The site on this Haloferacales type II toxin-antitoxin system HicA family toxin posed a mixed chemical problem. Aromatic side chains on its helices lay beside a polar, acidic turn between strands, so an antibody Fv had to cover greasy surface while satisfying groups that would otherwise bond to water.

Target sequence: MSGPPRDFSGREIVSVLSSFGYRKDRQRGSHAIMKYTNPDTNEVRTVTVPLHDRVKIGTLQSIAEQCGADDFDAWCRWIDEHR

Starting Fv: VH: QVQLQESGPGLVKPSETLSLTCTVSGGSISSSVLVWGWIRQPPGKGLEWIGSIYQLFITYYNPSLKSRVTISVDTSKNQFSLKMNSMTAADTAVYYCARGEFRKDSSRKGRSYSVFDYWGQGTLVTVSS VL: QSALTQPPSVSGAPGQRVAISCTGSSANIGARRYVHWYQQLPRTAPKLLIYGSSNRPSGVPDRFSGSQSGTSASLVITGLQPEDEADYFCQSFDSSLSGYVFGTGTKVTVL

Here is the predicted structure of the unmutated complex.
């Protein structure tokens, strides 16, 4: 089976993160700062998303890591399923 | 009606890896307000939290088990899994999967927590040479 | 190793009141973390009995009540019934573990 698509825009990523409990905390230039607060630990996870029409693969890998994903393909499938 | 069902081997040899899967039915595993957990209970003993997964990717593990535990989600199968390496006789237990639901307490100015409101029936895993 | 401490057993006759203590620490109950209680009938999975320290889910009789103060919590069963014979576990969240902690468990015997 070939891997999942990896052609995501920053706005698509922000939309998926928002639907999964991240909030857009602020925008810093062309980057959205997305935050998730864990209801048990109160730890805040911050994910920075460039708002490009095509986010480069190295940046996608960085965003996936910031989301806690160890499996980049699984993260890409998740984005694709919910965009 | 949400239901959880554990599946996997009932017998594991010492030093081997345990792999268990929890299948969720009657609801989606992909939710912004749910957490998924694994808890075990040695025969005749109490409950021990193994670990939990938030937002499909964010894991927390019992520090005593952290070095040998992995929890993951497969959204396409509506399942989440437990992998536990280096099993010993002390790991013999009934293993439960559970759903935690986020709740907010208006009486404490919106304090939040999660609570395990649905449990699987449990599966006995015996570690024997 | 880290567990909330409960008495191993309590007993009462039908109609009586029993109380189960759950003692934690400043890292969990003493940090104002909520306490949940589970009932476990023989050879069954735990069932949520009390959540958020004092709330009953639908279907749980009002003879079950929970409270929390300081580093401790309590489950009270009034009007004890034969079907209440079970193991009871408290559970909280521990900040030092970033995780859940269960009580040692209490067997309730109906005489």
């Amino acid at each position: 089976m070939s891997g999942p698509p990896r052609d995501f825009s920053g706005r698509e990523i922000v939309s998926v993160l928002s639907s999964f409990g991240y909030r857009k905390d602020r925008q810093r230039g062309s980057h959205a700062i997305m935050k998730y607060t864990n209801p048990d630990t109160n730890e805040v996870r911050t994910v920075t998303v460039p708002l490009h029409d095509r986010v480069k693969i190295g940046t996608l890998q960085s965003i996936a890591e910031q989301c806690g994903a160890d499996d980049f393909d699984a993260w890409c499938r998740w984005i694709d399923e919910h965009r | 009606q949400v239901q959880l069902q554990e599946s996997g081997p009932g017998l594991v040899k010492p030093s081997e890896t345990l792999s268990l899967t929890c299948t969720v039915s009657g609801g989606s595993i992909s939710s912004s307000v749910l957490v998924w957990g694994w808890i075990r209970q040695p025969p005749g003993k109490g409950l021990e939290w193994i670990g939990s997964i938030y937002q499909l990717f964010i894991t927390y593990y019992n520090p005593s088990l952290k070095s040998r535990v992995t929890i993951s989600v497969d959204t396409s199968k509506n399942q989440f899994s437990l992998k536990m390496n280096s099993m010993t006789a002390a790991d013999t237990a009934v293993y439960y999967c559970a759903r935690g639901e986020f709740r907010k307490d208006s009486s404490r100015k919106g304090r939040s927590y999660s609570v395990f409101d649905y449990w699987g029936q449990g599966t006995l895993v015996t570690v024997s040479s | 190793q880290s567990a909330l401490t409960q008495p191993p057993s309590v007993s009462g006759a039908p109609g009586q009141r029993v109380a189960i203590s759950c003692t934690g620490s400043s890292a969990n109950i003493g940090a104002r973390r909520y306490v949940h209680w589970y009932q476990q009938l023989p050879r069954t999975a735990p069932k949520l009995l009390i959540y958020g320290s004092s709330n009953r889910p639908s279907g749980v009789p009002d003879r079950f009540s929970g409270s929390q103060s300081g580093t401790s919590a309590s489950l009270v069963i009034t009007g004890l019934q034969p079907e209440d014979e079970a193991d009871y576990f408290c559970q909280s969240f521990d900040s030092s573990l970033s995780g859940y902690v269960f009580g040692t468990g209490t067997k309730v015997t109906v005489l």

All structures and changes in binding described here were computed, and none was measured. Numbering runs sequentially along each chain, with binder residues marked heavy or light.

Initially, the heavy CDR-H2 loop reached from target F20, W75 and W78 across to Y36. Residues from both antibody chains surrounded the target turn at P39, D40 and T41. Each candidate was made from the template, meaning the best design so far.

## Candidate 1

Heavy S32G/L56Y/Y60L with light Y100V was far inferior by the score. Heavy Y56 reached target F20 as well as W78, but heavy G32 only grazed F20. Replacing the tyrosines removed hydrogen bonds to target E43 and D40, and heavy Q55 lost its bond to target Y36. No single loss could be blamed.

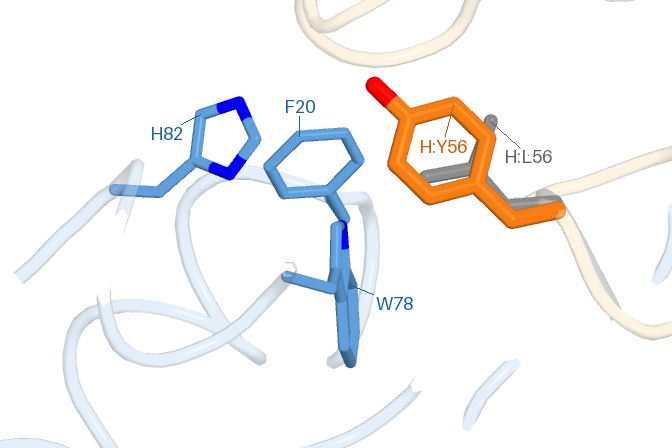
Heavy L56Y near target F20, W78 and H82, with the old side chain gray, the new one orange and target residues blue. Dashes in these pictures mark polar contacts in a single prediction; the text goes by what most predictions agree on, which may be fewer bonds.

## Candidate 2

Heavy S30D/F102W underperformed in silico. Heavy position 30 traded contact with target F20 for a hydrogen bond to H82, but brought a negative charge near target E81, whose bond to heavy T75 disappeared. Repulsion was a plausible cause. Heavy W102 still rested on target P39.

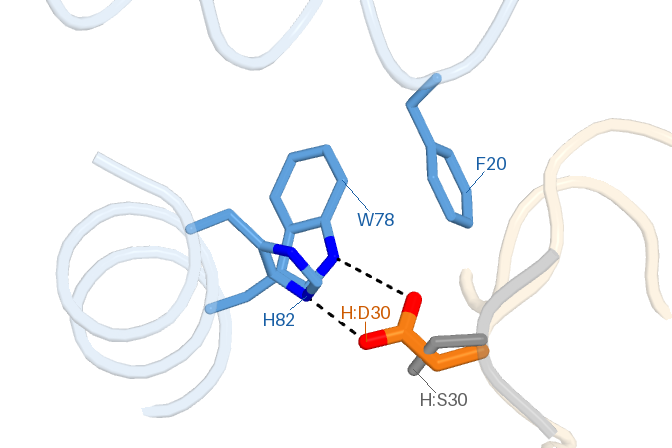
Heavy S30D with target F20, W78 and H82.

## Candidate 3

The predicted effect of heavy Q55L/Y60D/F102R/S112G was negative. Heavy L55 lay against target F20, Y22 and Y36 but could not make glutamine's hydrogen bonds. Heavy D60 lost touch with target T41 and E43, as did heavy Y54 with target D40. A new backbone bond from heavy G112 to target P39 apparently did not compensate.

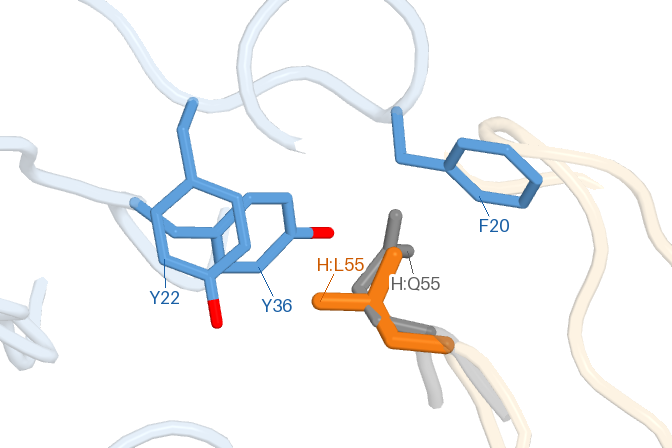
Heavy Q55L among target F20, Y22 and Y36.

## Candidate 4

Light S98Q/Y100N was a better predicted binder and became the template. Where serine had scarcely reached, the longer light Q98 contacted target T41 and hydrogen-bonded to E43. Heavy Y60 also gained a bond to target T41. These gains probably outweighed the lost bond from light Y100 to target D40, since N100 made no lasting contact, though the mutations were not separated.

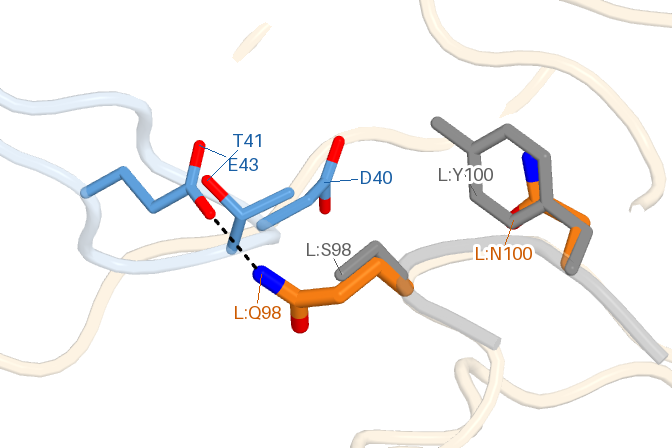
Light S98Q/Y100N beside target D40, T41 and E43.

## Candidate 5

The calculation strongly disfavored heavy S31L/L56Q/Y113K with light F93H. The complex could not be modelled reliably, leaving the new contacts unknown. Heavy L56 had lain against target F20 and W78, where a polar amide may have been costly to bury.

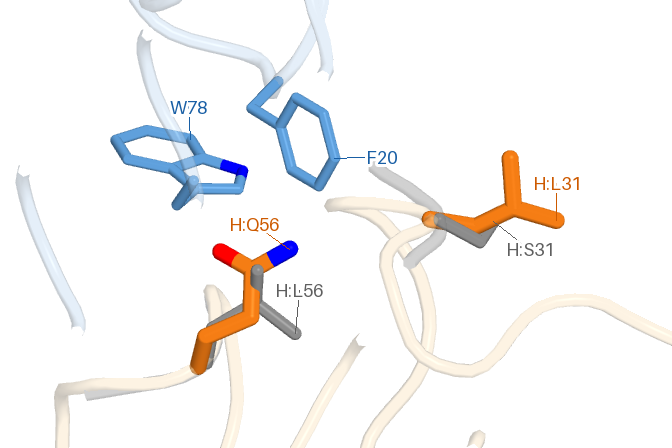
Heavy S31L/L56Q laid onto the template's pose, near target F20 and W78.

## Candidate 6

Heavy Q55L/F102R/Y113F with light F93Y was a poorer predicted binder. Heavy L55 again replaced hydrogen bonds to target Y36 and the F20 backbone with nonpolar contact, and heavy R102 left target P39. The two aromatic swaps kept their contacts, although that did not prove them harmless.

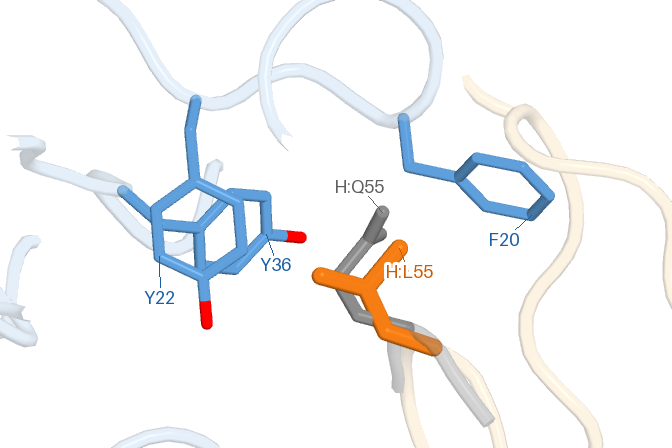
Heavy Q55L with target F20, Y22 and Y36.

## Candidate 7

Heavy Q55V/F57S/I58D with light Q98S underperformed by a wide margin in silico. Heavy F57 had covered target G68, A69, W75 and W78, whereas serine only brushed C67 and G68. Both replaced glutamines lost their hydrogen bonds. Heavy D58 formed a salt bridge with target R45, seemingly too little to repay those losses and the uncovered tryptophans.

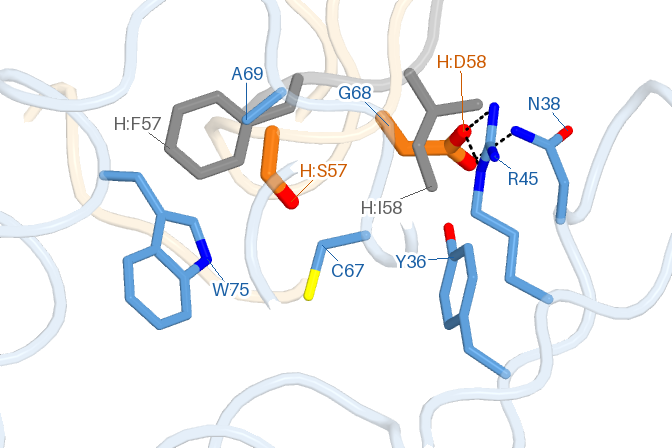
Heavy F57S/I58D amid target residues including Y36, R45, G68 and W75.

## Candidate 8

For heavy S31F/Y54A/L56V with light F93Y, the predicted effect was strongly negative. No dependable binding geometry emerged. Heavy Y54 had spanned target N38, P39 and D40 and hydrogen-bonded to D40. Alanine could supply neither ring nor hydroxyl, making it a reasonable suspect.

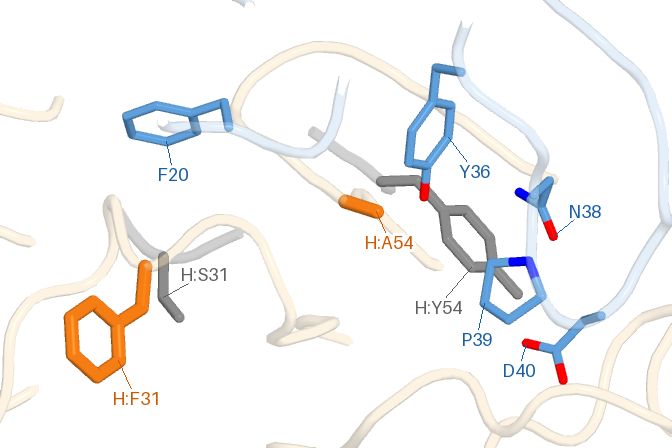
Heavy S31F/Y54A overlaid on the template's pose, with target F20, Y36, N38, P39 and D40.

## Candidate 9

Heavy Y54H/I58T/F102Y with light F93R proved far inferior by the score. Its placement was too uncertain for contacts to explain the result. The replaced rings had all bordered target P39 or D40, so changing them together may have spoiled the fit around the turn.

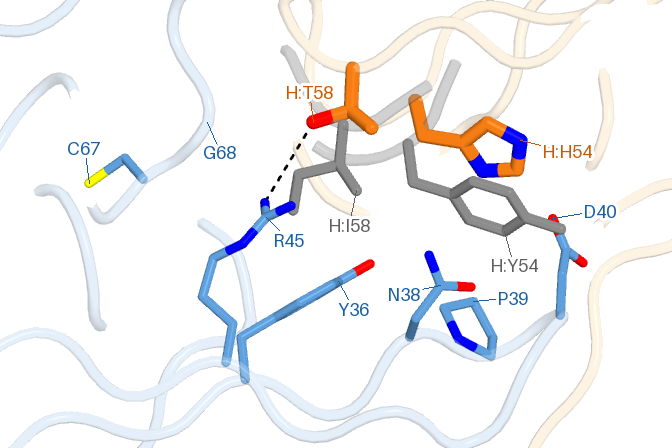
Heavy Y54H/I58T near target Y36, N38, P39, D40 and R45.

## Candidate 10

Heavy Q55L/I58F/S107G/Y113F was heavily disfavored by the calculation. Heavy F58 added contact with target C67 and G68, but heavy L55 lacked glutamine's bonds, heavy S30 and L56 left target F20, and heavy T75 lost its bond to target E81. The larger ring may have displaced the binder. Heavy positions 107 and 113 had little or no contact either way.

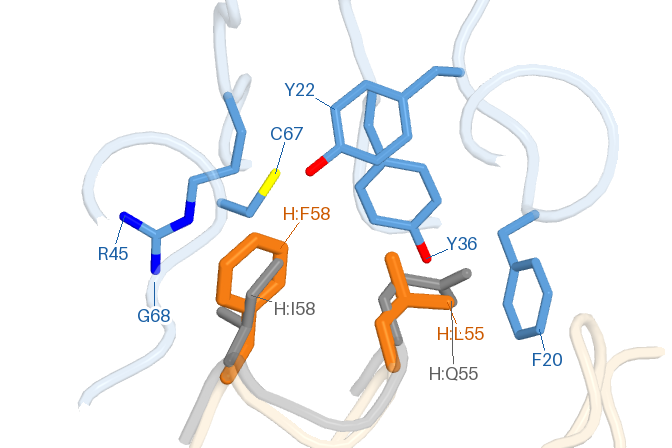
Heavy Q55L/I58F with target F20, Y22, Y36, R45, C67 and G68.

## Candidate 11

Heavy Y54R/S112F gave a much poorer predicted binder, with no trustworthy model of the complex. Although complementary in charge to target D40, arginine may have been a poor substitute for tyrosine's shape. Alternatively, phenylalanine may have crowded target P39, where the small heavy S112 had fitted.

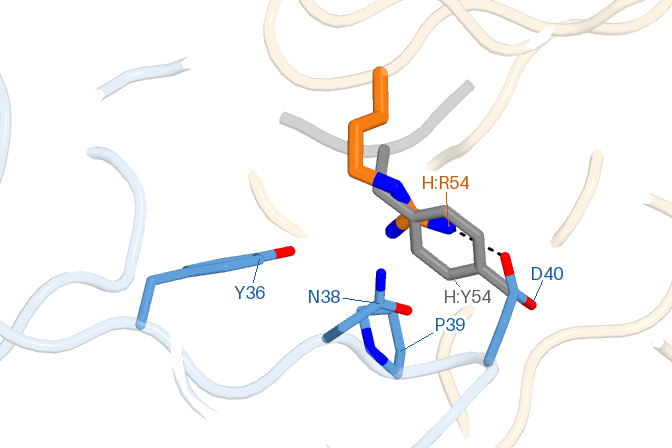
Heavy Y54R beside target Y36, N38, P39 and D40.

## Candidate 12

Light F93Y/S95T was inferior by the score. Light Y93 kept contact with target D40 but lost T41, and light Q98 also stopped resting on that threonine. Because light position 95 had no stable contact before or after, the added hydroxyl at light 93 seemed the likelier cause.

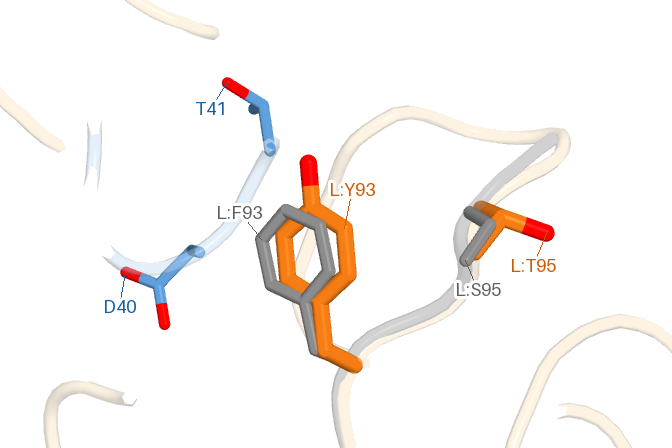
Light F93Y/S95T with target D40 and T41.

## Candidate 13

Heavy L56I/F57L/I58V/F102L outperformed the template in silico and replaced it, carrying light S98Q/Y100N along. Heavy I56 added target H82 to its contacts with F20 and W78, while the smaller heavy L57 retained target A69, W75 and W78. Heavy V58 shifted from target Y36 and R45 to G68, and heavy L102 stayed on target P39.

Nearby, heavy S30 exchanged contact with target F20 for a bond to H82. Heavy Q55 settled against target F20 and bonded through its own backbone to target W78, losing its bond to Y36. Heavy Y60 lost its bond to target T41. The slimmer side chains may together have let CDR-H2 sit closer to the helices.

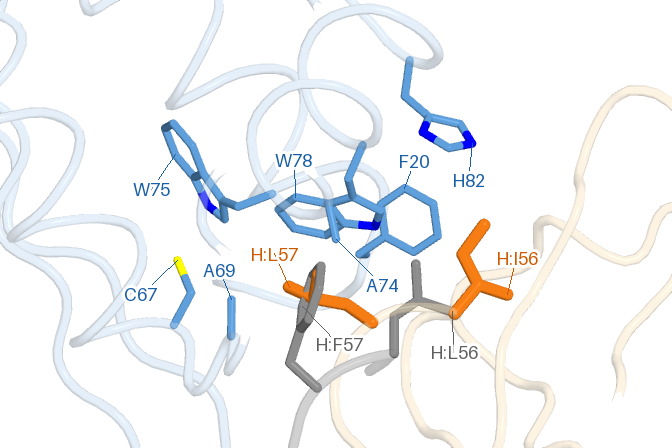
Heavy L56I/F57L against target F20, A69, W75, W78 and H82.

## Candidate 14

Heavy S112E/Y113N/S114F with light R33S had a large negative predicted effect. No reliable complex was obtained. In the template, heavy S114 and light R33 had both hydrogen-bonded to target D40. Removing those side chains while placing a glutamate nearby probably left the acidic turn poorly matched.

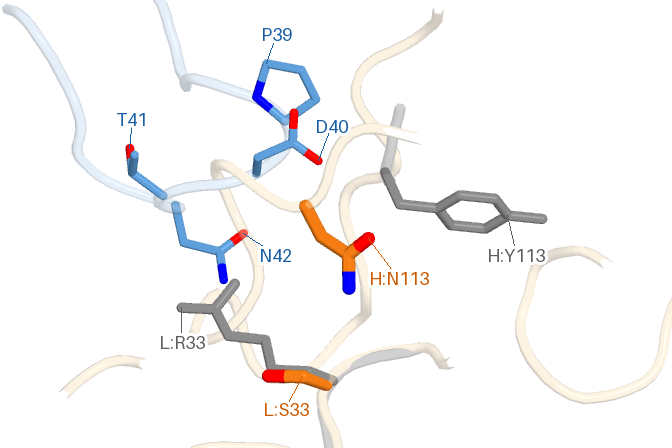
Light R33S and heavy Y113N superposed on the template's pose, near target P39, D40, T41 and N42.

## Candidate 15

Heavy L57F with light R33N was disfavored by the calculation. The restored phenylalanine added target G68 and A74, and heavy Q55 regained its bond to target Y36 but lost the one to W78. Heavy I56 also left target H82, suggesting that the ring undid the loop's new seating. Light N33 lost arginine's bond to the target D40 backbone, so either mutation could have been responsible.

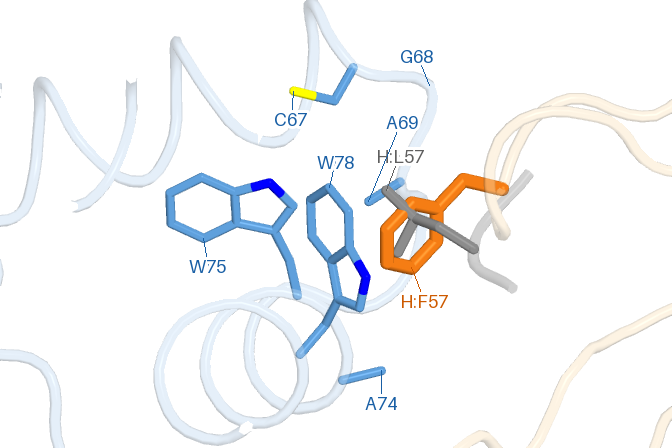
Heavy L57F with target C67, G68, A69, A74, W75 and W78.

## Candidate 16

Heavy S30N/L57I underperformed in silico. Heavy N30 kept the bond to target H82 and leaned against it, while heavy I56 lost that contact. Heavy I57 retained both target tryptophans but traded A69 for A74. Branching nearer the backbone may have fitted less well, but these modest shifts did not clearly explain the outcome.

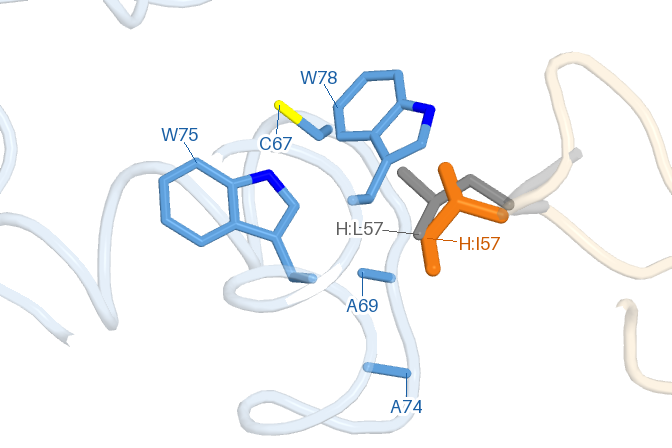
Heavy L57I beside target C67, A69, A74, W75 and W78.

## The final design and what the target wanted

Candidate 13 was the best design overall, a far better predicted binder than the start, with a confidently modelled interface. It combined heavy L56I/F57L/I58V/F102L with light S98Q/Y100N.

Final Fv: VH: QVQLQESGPGLVKPSETLSLTCTVSGGSISSSVLVWGWIRQPPGKGLEWIGSIYQILVTYYNPSLKSRVTISVDTSKNQFSLKMNSMTAADTAVYYCARGELRKDSSRKGRSYSVFDYWGQGTLVTVSS VL: QSALTQPPSVSGAPGQRVAISCTGSSANIGARRYVHWYQQLPRTAPKLLIYGSSNRPSGVPDRFSGSQSGTSASLVITGLQPEDEADYFCQSFDSSLQGNVFGTGTKVTVL

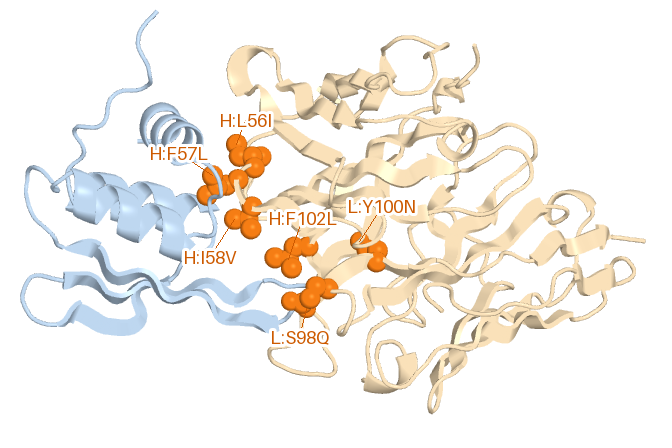
The final complex, with the target pale blue, the binder pale orange and side chains that differ from the start as orange spheres.

On the helical face, the predictions favored medium-sized aliphatic side chains as a set: heavy I56 against target F20, W78 and H82, heavy L57 against target A69, W75 and W78, and heavy V58 against target G68. They also favored keeping heavy Q55. Every candidate that replaced it fell behind, perhaps for lack of its bond to the target F20 backbone, though it was never mutated alone.

At the turn, the predictions favored hydrogen-bond donors around target D40, namely heavy Y54, heavy S114 and light R33. Beside them, nonpolar heavy L102 and small heavy S112 met target P39, while heavy Y60, light F93 and light Q98 covered target T41. Light Y100 was dispensable when light Q98 was present.

The disfavored combinations argued against acids near target E81 or the acidic turn, polar side chains facing the tryptophans, extra bulk at heavy 58, and replacement of heavy Y54 or light F93. These cautions remained inferences from grouped mutations. In the models, a side chain that touched more of the target was no guarantee of improvement when its neighbors lost their contacts.